Student: The target is an FCP1 homology domain-containing protein from unclassified Bacillota.

Target sequence: MINNIIFLDIDGVLNSDKYFSSIEDKEDTYTDPVAKLLLDIDMTKVKLLLKVVRISHAKIVISSTWRRMKLYPSIKEALINIGLPIVGETPFLEGQRGEEIRAYLADNQVDNFCIIDDEVFKDYQELEDNLIKTNFYQDGLTKEHANEVVKRLSK

Starting minibinder: KKTLKEKLKEAYEEAKARIDSASSSSSLAELKKSSYRAVKRIYRMGLLFFDDDDDDDDDDDDDDEDALALVERDLKRAFRVVLRAQ

This is the structural model for those sequences.
Amino acid sequence: MINNIIFLDIDGVLNSDKYFSSIEDKEDTYTDPVAKLLLDIDMTKVKLLLKVVRISHAKIVISSTWRRMKLYPSIKEALINIGLPIVGETPFLEGQRGEEIRAYLADNQVDNFCIIDDEVFKDYQELEDNLIKTNFYQDGLTKEHANEVVKRLSK
Amino acid sequence: KKTLKEKLKEAYEEAKARIDSASSSSSLAELKKSSYRAVKRIYRMGLLFFDDDDDDDDDDDDDDEDALALVERDLKRAFRVVLRAQ
Repeated sequence: MINNIIFLDIDGVLNSDKYFSSIEDKEDTYTDPVAKLLLDIDMTKVKLLLKVVRISHAKIVISSTWRRMKLYPSIKEALINIGLPIVGETPFLEGQRGEEIRAYLADNQVDNFCIIDDEVFKDYQELEDNLIKTNFYQDGLTKEHANEVVKRLSK
Repeated sequence: KKTLKEKLKEAYEEAKARIDSASSSSSLAELKKSSYRAVKRIYRMGLLFFDDDDDDDDDDDDDDEDALALVERDLKRAFRVVLRAQ
């Protein structure tokens, strides 16, 4: 069995400035903080990601700042219920994204992986070879990014 | 003796001021608008890290300070995109 892992950022991947511009008026009607946070996720991007994980037989490890929120367990459960195969989170090492990903790789069996992130962290170094870089100020995750993830995980 | 929410508010106001200080050329207008939106969203998300206003004391451990540091990093990135583009 091949363990394909996607290290997933959320901001600038499952959302974008275009998405937030399109929903500016809706946030005032919710009082439930979990519902408010879920509005920050663009469900069209979740649908793209669902296709990627199905085709690639991939699992998701959350690398995002979102994993540090007090409400993260509720958000994680909601995303799992939608169908995302979230199997864990990178450990917190003071926000050093590359070191956090390396720590996960050191402690877990990972055969192939991609990183989906809108930022190139200084400590990525060789991990940049595994990066599919999105852009928060454009579209976040696109079909072209999703196709590239499938290609890289098909080895 | 600043609370975490007061530190967050100061970082938010600084980010807005830095965007304001950038060139007013028409070529930056859309990027500045996008950066204001990003800064506002990051601030609102930061408020949710620390729960309601009533629970803002410092009896939490290093996890709350670590969360604040991540929010401050994201705010800085949002305004620096404008400064780098001018």

Tutor: All structures and binding effects here are computed predictions, not measurements.

Student: What do Arg37Leu, Asp51Ser and Asp63Ala do to the binder?

Tutor: Computed binding goes down, and no reliable pose emerges. Arg37, on helix 2, forms salt bridges with the target's Asp17 and Glu24, and Asp63, on helix 3, with its Arg68. Losing these charge pairs probably matters more than changing loop residue Asp51, which has no steady contact.

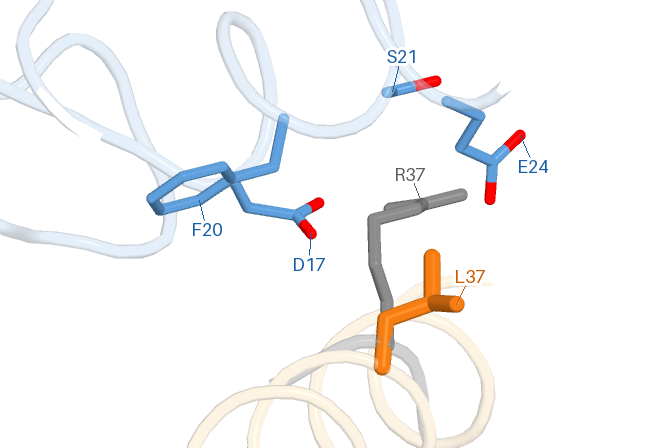
Arg37Leu overlaid on the parent pose near Asp17 and Glu24, with the old side chain gray, the new orange and target residues blue. The close-ups each come from a single predicted structure, whose polar contacts are dashed; the text counts only contacts that most of the models share.

Student: And Arg41Tyr with Arg73His?

Tutor: This variant is expected to be a weaker binder. In the parent sequence, Arg41 pairs with the target's Asp11 and Asp40, while Arg73 hydrogen-bonds to its Gly95 backbone. The new placement is uncertain, so neither swap can be singled out.

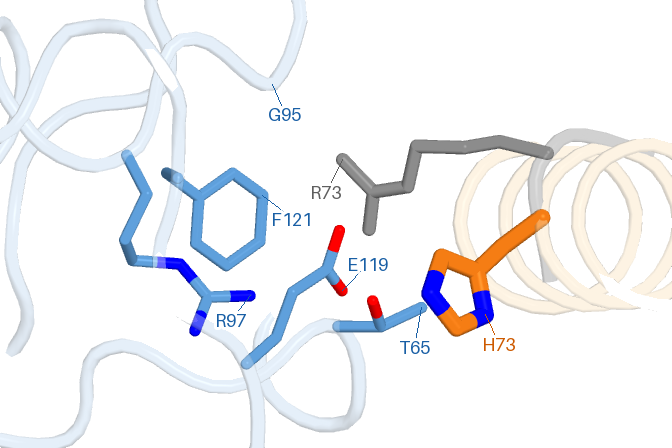
Arg73His overlaid on the parent pose near target Gly95, Arg97 and Glu119.

Student: What about Ser34Ala, Arg41Tyr and Phe49Met?

Tutor: They are predicted to destabilize the complex, leaving its geometry unclear. Alanine cannot keep Ser34's hydrogen bond to target Asp17, and Phe49's fit against target Thr65, Arg68 and Met69 may change. Again, Asp11 and Asp40 lose their arginine partner, a possible shared cause.

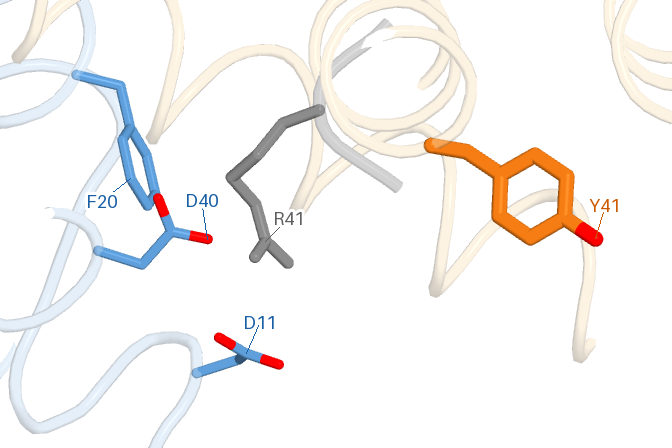
Arg41Tyr overlaid on the parent pose near target Asp11, Phe20 and Asp40.

Student: Ser35Ala with Leu48Gly?

Tutor: Computed binding drops, without a dependable pose. Ser35 only grazes the target's Tyr137, but Leu48 rests against its Leu37, a hydrophobic contact glycine has no side chain to make.

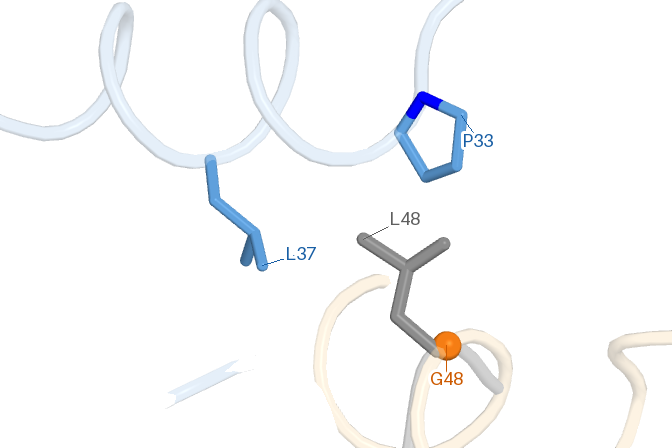
Leu48Gly overlaid on the parent pose near target Pro33 and Leu37.

Student: How do Met45Arg and Arg73His fare?

Tutor: Computed binding goes up, making this the parent sequence. Arg45 keeps methionine's packing on the target's Trp66 and Met69 and adds salt bridges to Asp11 and Asp40, so both its long stem and its charge seem useful. The binder's Arg41 switches from Asp11 to target Glu27. His73 gives up the Gly95 bond for one to target Glu119, and escapes likely repulsion from target Arg97.

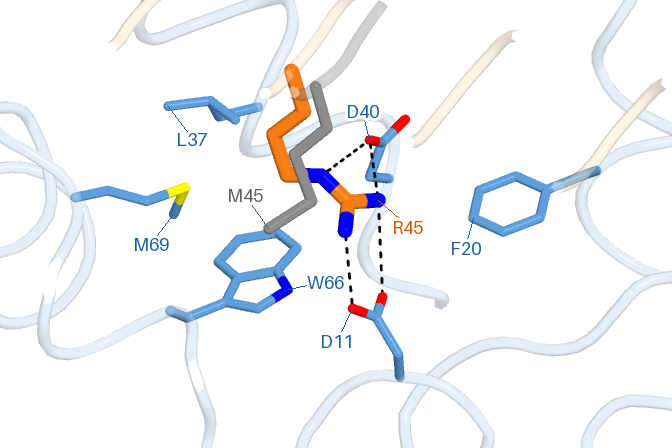
Met45Arg with target Asp11, Asp40, Trp66 and Met69.

Student: What does Leu31Phe do?

Tutor: It is predicted to destabilize the complex. Leu31, on helix 2, now lies against the target's Tyr137. A rigid ring may fit poorly there, though the variant's pose is too uncertain to say.

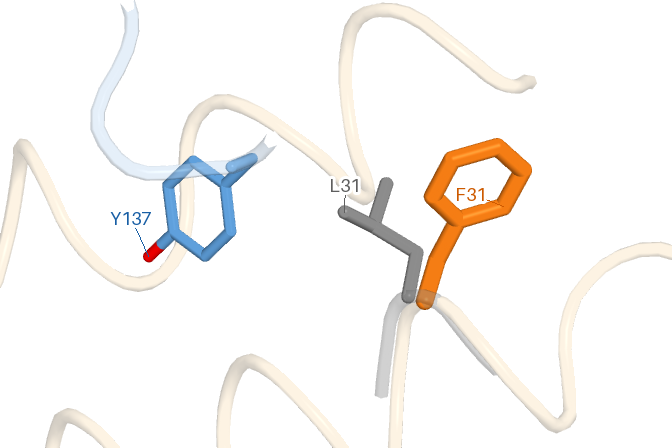
Leu31Phe beside target Tyr137.

Student: And Asp74Leu?

Tutor: Expect a weaker binder, with no settled pose. Asp74, on helix 3, sits near the target's Asp11, so removing its charge might seem helpful. The contacts don't explain this result.

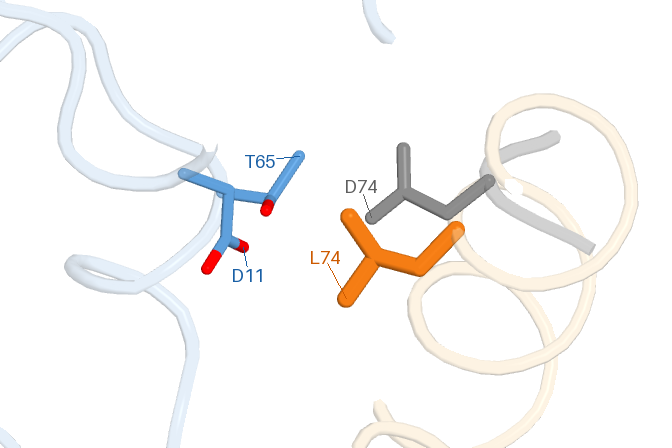
Asp74Leu near target Asp11 and Thr65.

Student: Ser34Tyr, Leu48Met and Phe49Tyr together?

Tutor: Computed binding falls sharply, and the placement becomes unreliable. Tyrosine may crowd the space Ser34 occupies by the target's Asp17 and Tyr137. The other swaps could also disturb packing, Leu48's on target Pro33 and Leu37, and Phe49's on Met69.

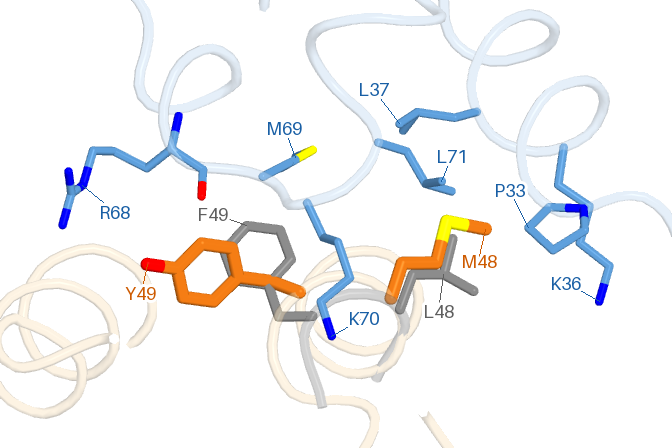
Phe49Tyr and Leu48Met near target Pro33, Leu37 and Met69.

Student: What about Ala38Asn, Arg41Glu and Val81Ile?

Tutor: A much weaker binder is expected, with no trustworthy pose. Ala38 and Val81 touch the target's Phe136 and Tyr137, respectively. Arg41 pairs with its Glu27 and Asp40, so glutamate there plausibly turns attraction into repulsion.

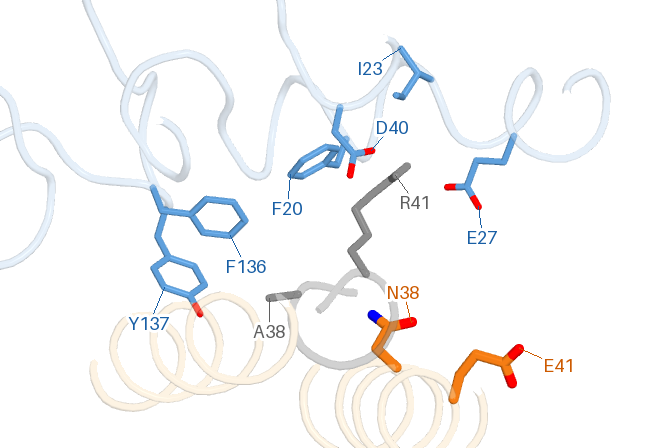
Arg41Glu and Ala38Asn overlaid on the parent pose near target Glu27, Asp40 and Phe136.

Student: And Ala38Arg, Arg41Tyr and Leu48Gly?

Tutor: These are predicted to stabilize the complex and are carried forward. Arg38 keeps alanine's contact with target Phe136, adds Tyr137 and forms a salt bridge with Asp118. Tyr41 loses arginine's salt bridges but packs against target Phe20, Glu27 and Asp40, hydrogen-bonding to Glu27. Gly48 trades side-chain packing for a backbone hydrogen bond with target Lys70. Arg41Tyr and Leu48Gly both appeared in losing variants, so context seems to matter: Arg45 now serves Asp11 and Asp40, perhaps freeing position 41.

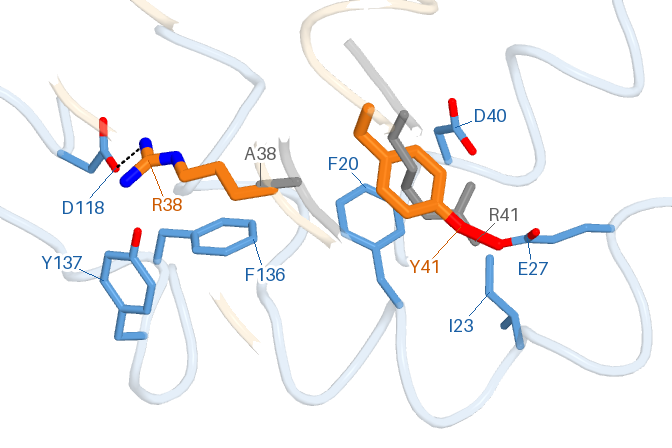
Arg41Tyr and Ala38Arg with target Phe20, Glu27, Asp118 and Phe136.

Student: Arg38Tyr with Asp63Lys?

Tutor: Computed binding goes down. Tyr38 still touches the target's Phe136 but loses Asp118 and Tyr137. Lys63 hardly reaches target Arg68, whose charge it now shares. Two salt bridges disappear, which likely explains the decline.

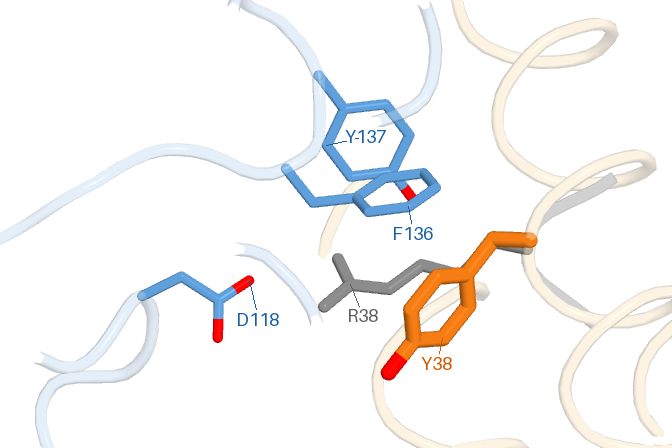
Arg38Tyr near target Asp118, Phe136 and Tyr137.

Student: How about Ser34His, Arg37His and Asp63Glu?

Tutor: They are predicted to destabilize the complex severely, leaving no clear pose. Shorter and mostly neutral, histidine is a poor substitute for Arg37 between the target's Asp17 and Glu24, and may be too bulky at 34. Glu63 keeps the charge that pairs with target Arg68, but lengthens the side chain.

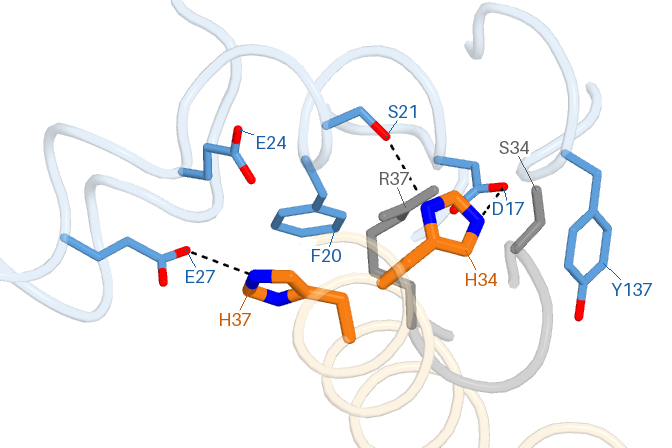
Arg37His and Ser34His near target Asp17, Glu24 and Tyr137.

Student: Lys40Ala and Arg45Gln?

Tutor: Computed binding plunges, and the pose is unresolved. The binder's Lys40 pairs with target Glu27, and Arg45 with target Asp11 and Asp40. Neutral replacements probably leave this acidic surface short of partners.

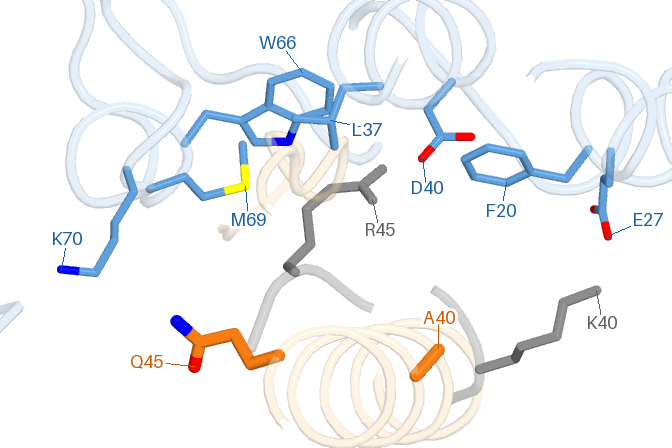
Arg45Gln and Lys40Ala overlaid on the parent pose near target Glu27, Asp40 and Trp66.

Student: What does Ala67Asn do?

Tutor: It is expected to give a stronger binder, and joins the parent sequence. Ala67, on helix 3, has no lasting contact, whereas asparagine's amide hydrogen-bonds to the target's Arg68. As the only swap it gets the credit, probably through that bond.

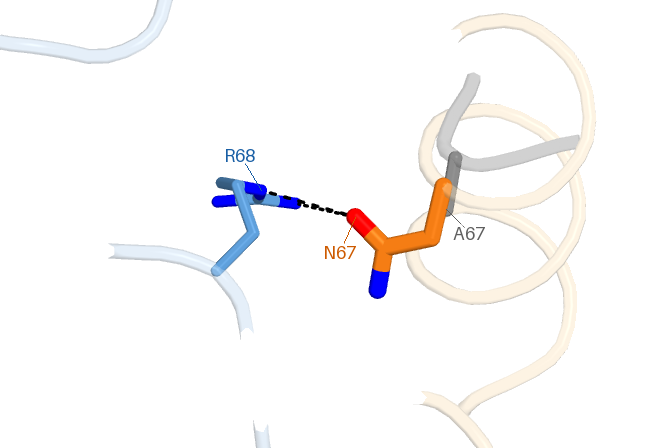
Ala67Asn beside target Arg68.

Student: And Ser34Ala with Phe49Met?

Tutor: Computed binding rises, and both are kept. Ala34 loses the hydrogen bond to target Asp17 but stays against it and Tyr137. Met49 touches target Arg68 and Met69, as phenylalanine did. Elsewhere, Tyr41 and Arg45 gain packing on target Asp40, and Asn67 on Arg68, suggesting a snugger fit. This pair lost earlier, alongside Arg41Tyr and before Arg45 was present.

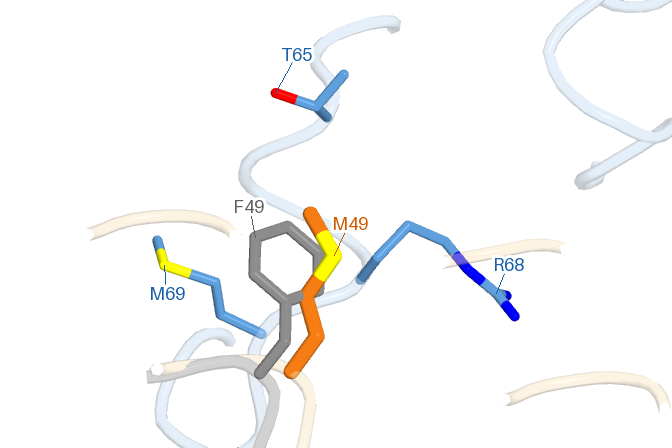
Phe49Met near target Thr65, Arg68 and Met69.

Student: Leu70Phe with Arg77Met?

Tutor: These helix 3 swaps are predicted to destabilize the complex greatly. Phe70 keeps leucine's contact with target Thr65 but exchanges Phe92 for Gly95. Met77 merely brushes target Glu119, losing arginine's salt bridges to it and Asp118, and a hydrogen bond to the Asp118 backbone. His73's bond to Glu119 goes too. Losing that polar network is a likely cause.

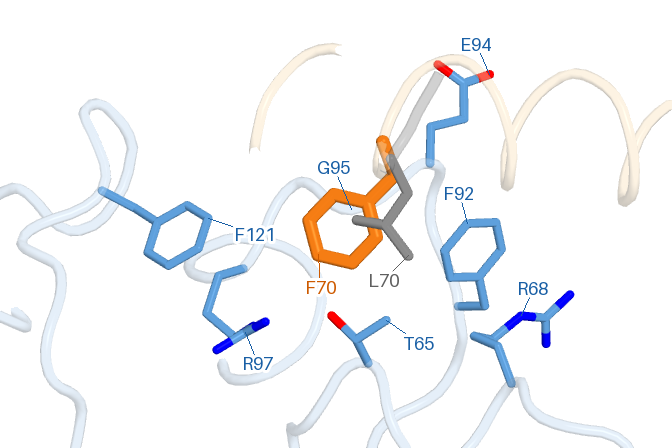
Leu70Phe near target Thr65, Phe92 and Gly95.

Student: Which design is best overall?

Tutor: The one carrying Ser34Ala, Ala38Arg, Arg41Tyr, Met45Arg, Leu48Gly, Phe49Met, Ala67Asn and Arg73His. It is expected to be a far stronger binder than the start, and its interface is modelled with confidence.

Final sequence: KKTLKEKLKEAYEEAKARIDSASSSSSLAELKKASYRRVKYIYRRGLGMFDDDDDDDDDDDDDDEDNLALVEHDLKRAFRVVLRAQ

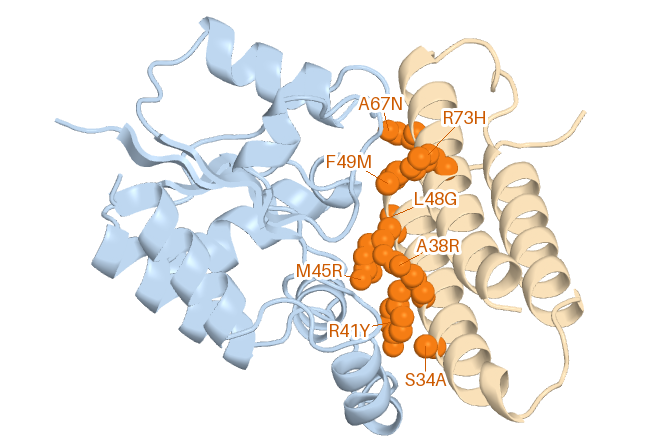
The final complex, with the target pale blue, the binder pale orange and side chains that differ from the start as orange spheres.

Student: What does this target want from a binder?

Tutor: The predictions favor positive charges facing its acidic residues: binder Arg37 for Asp17 and Glu24, Arg38 for Asp118, Lys40 for Glu27, Arg45 for Asp11 and Asp40, and Arg77 for Asp118 and Glu119. The target's Arg68 suits an acid at binder position 63 and a hydrogen-bonding amide at 67.

Around these, they favor a small residue at 34, leucine at 31 and 70, methionine at 49, histidine at 73 and, with Arg38 and Arg45 present, tyrosine at 41 and glycine at 48. They argue against neutralizing the salt bridges listed, placing an acid at 41, adding rings at 31 or 34, or putting leucine at 74. Most swaps came in groups, so many of these preferences remain inferences.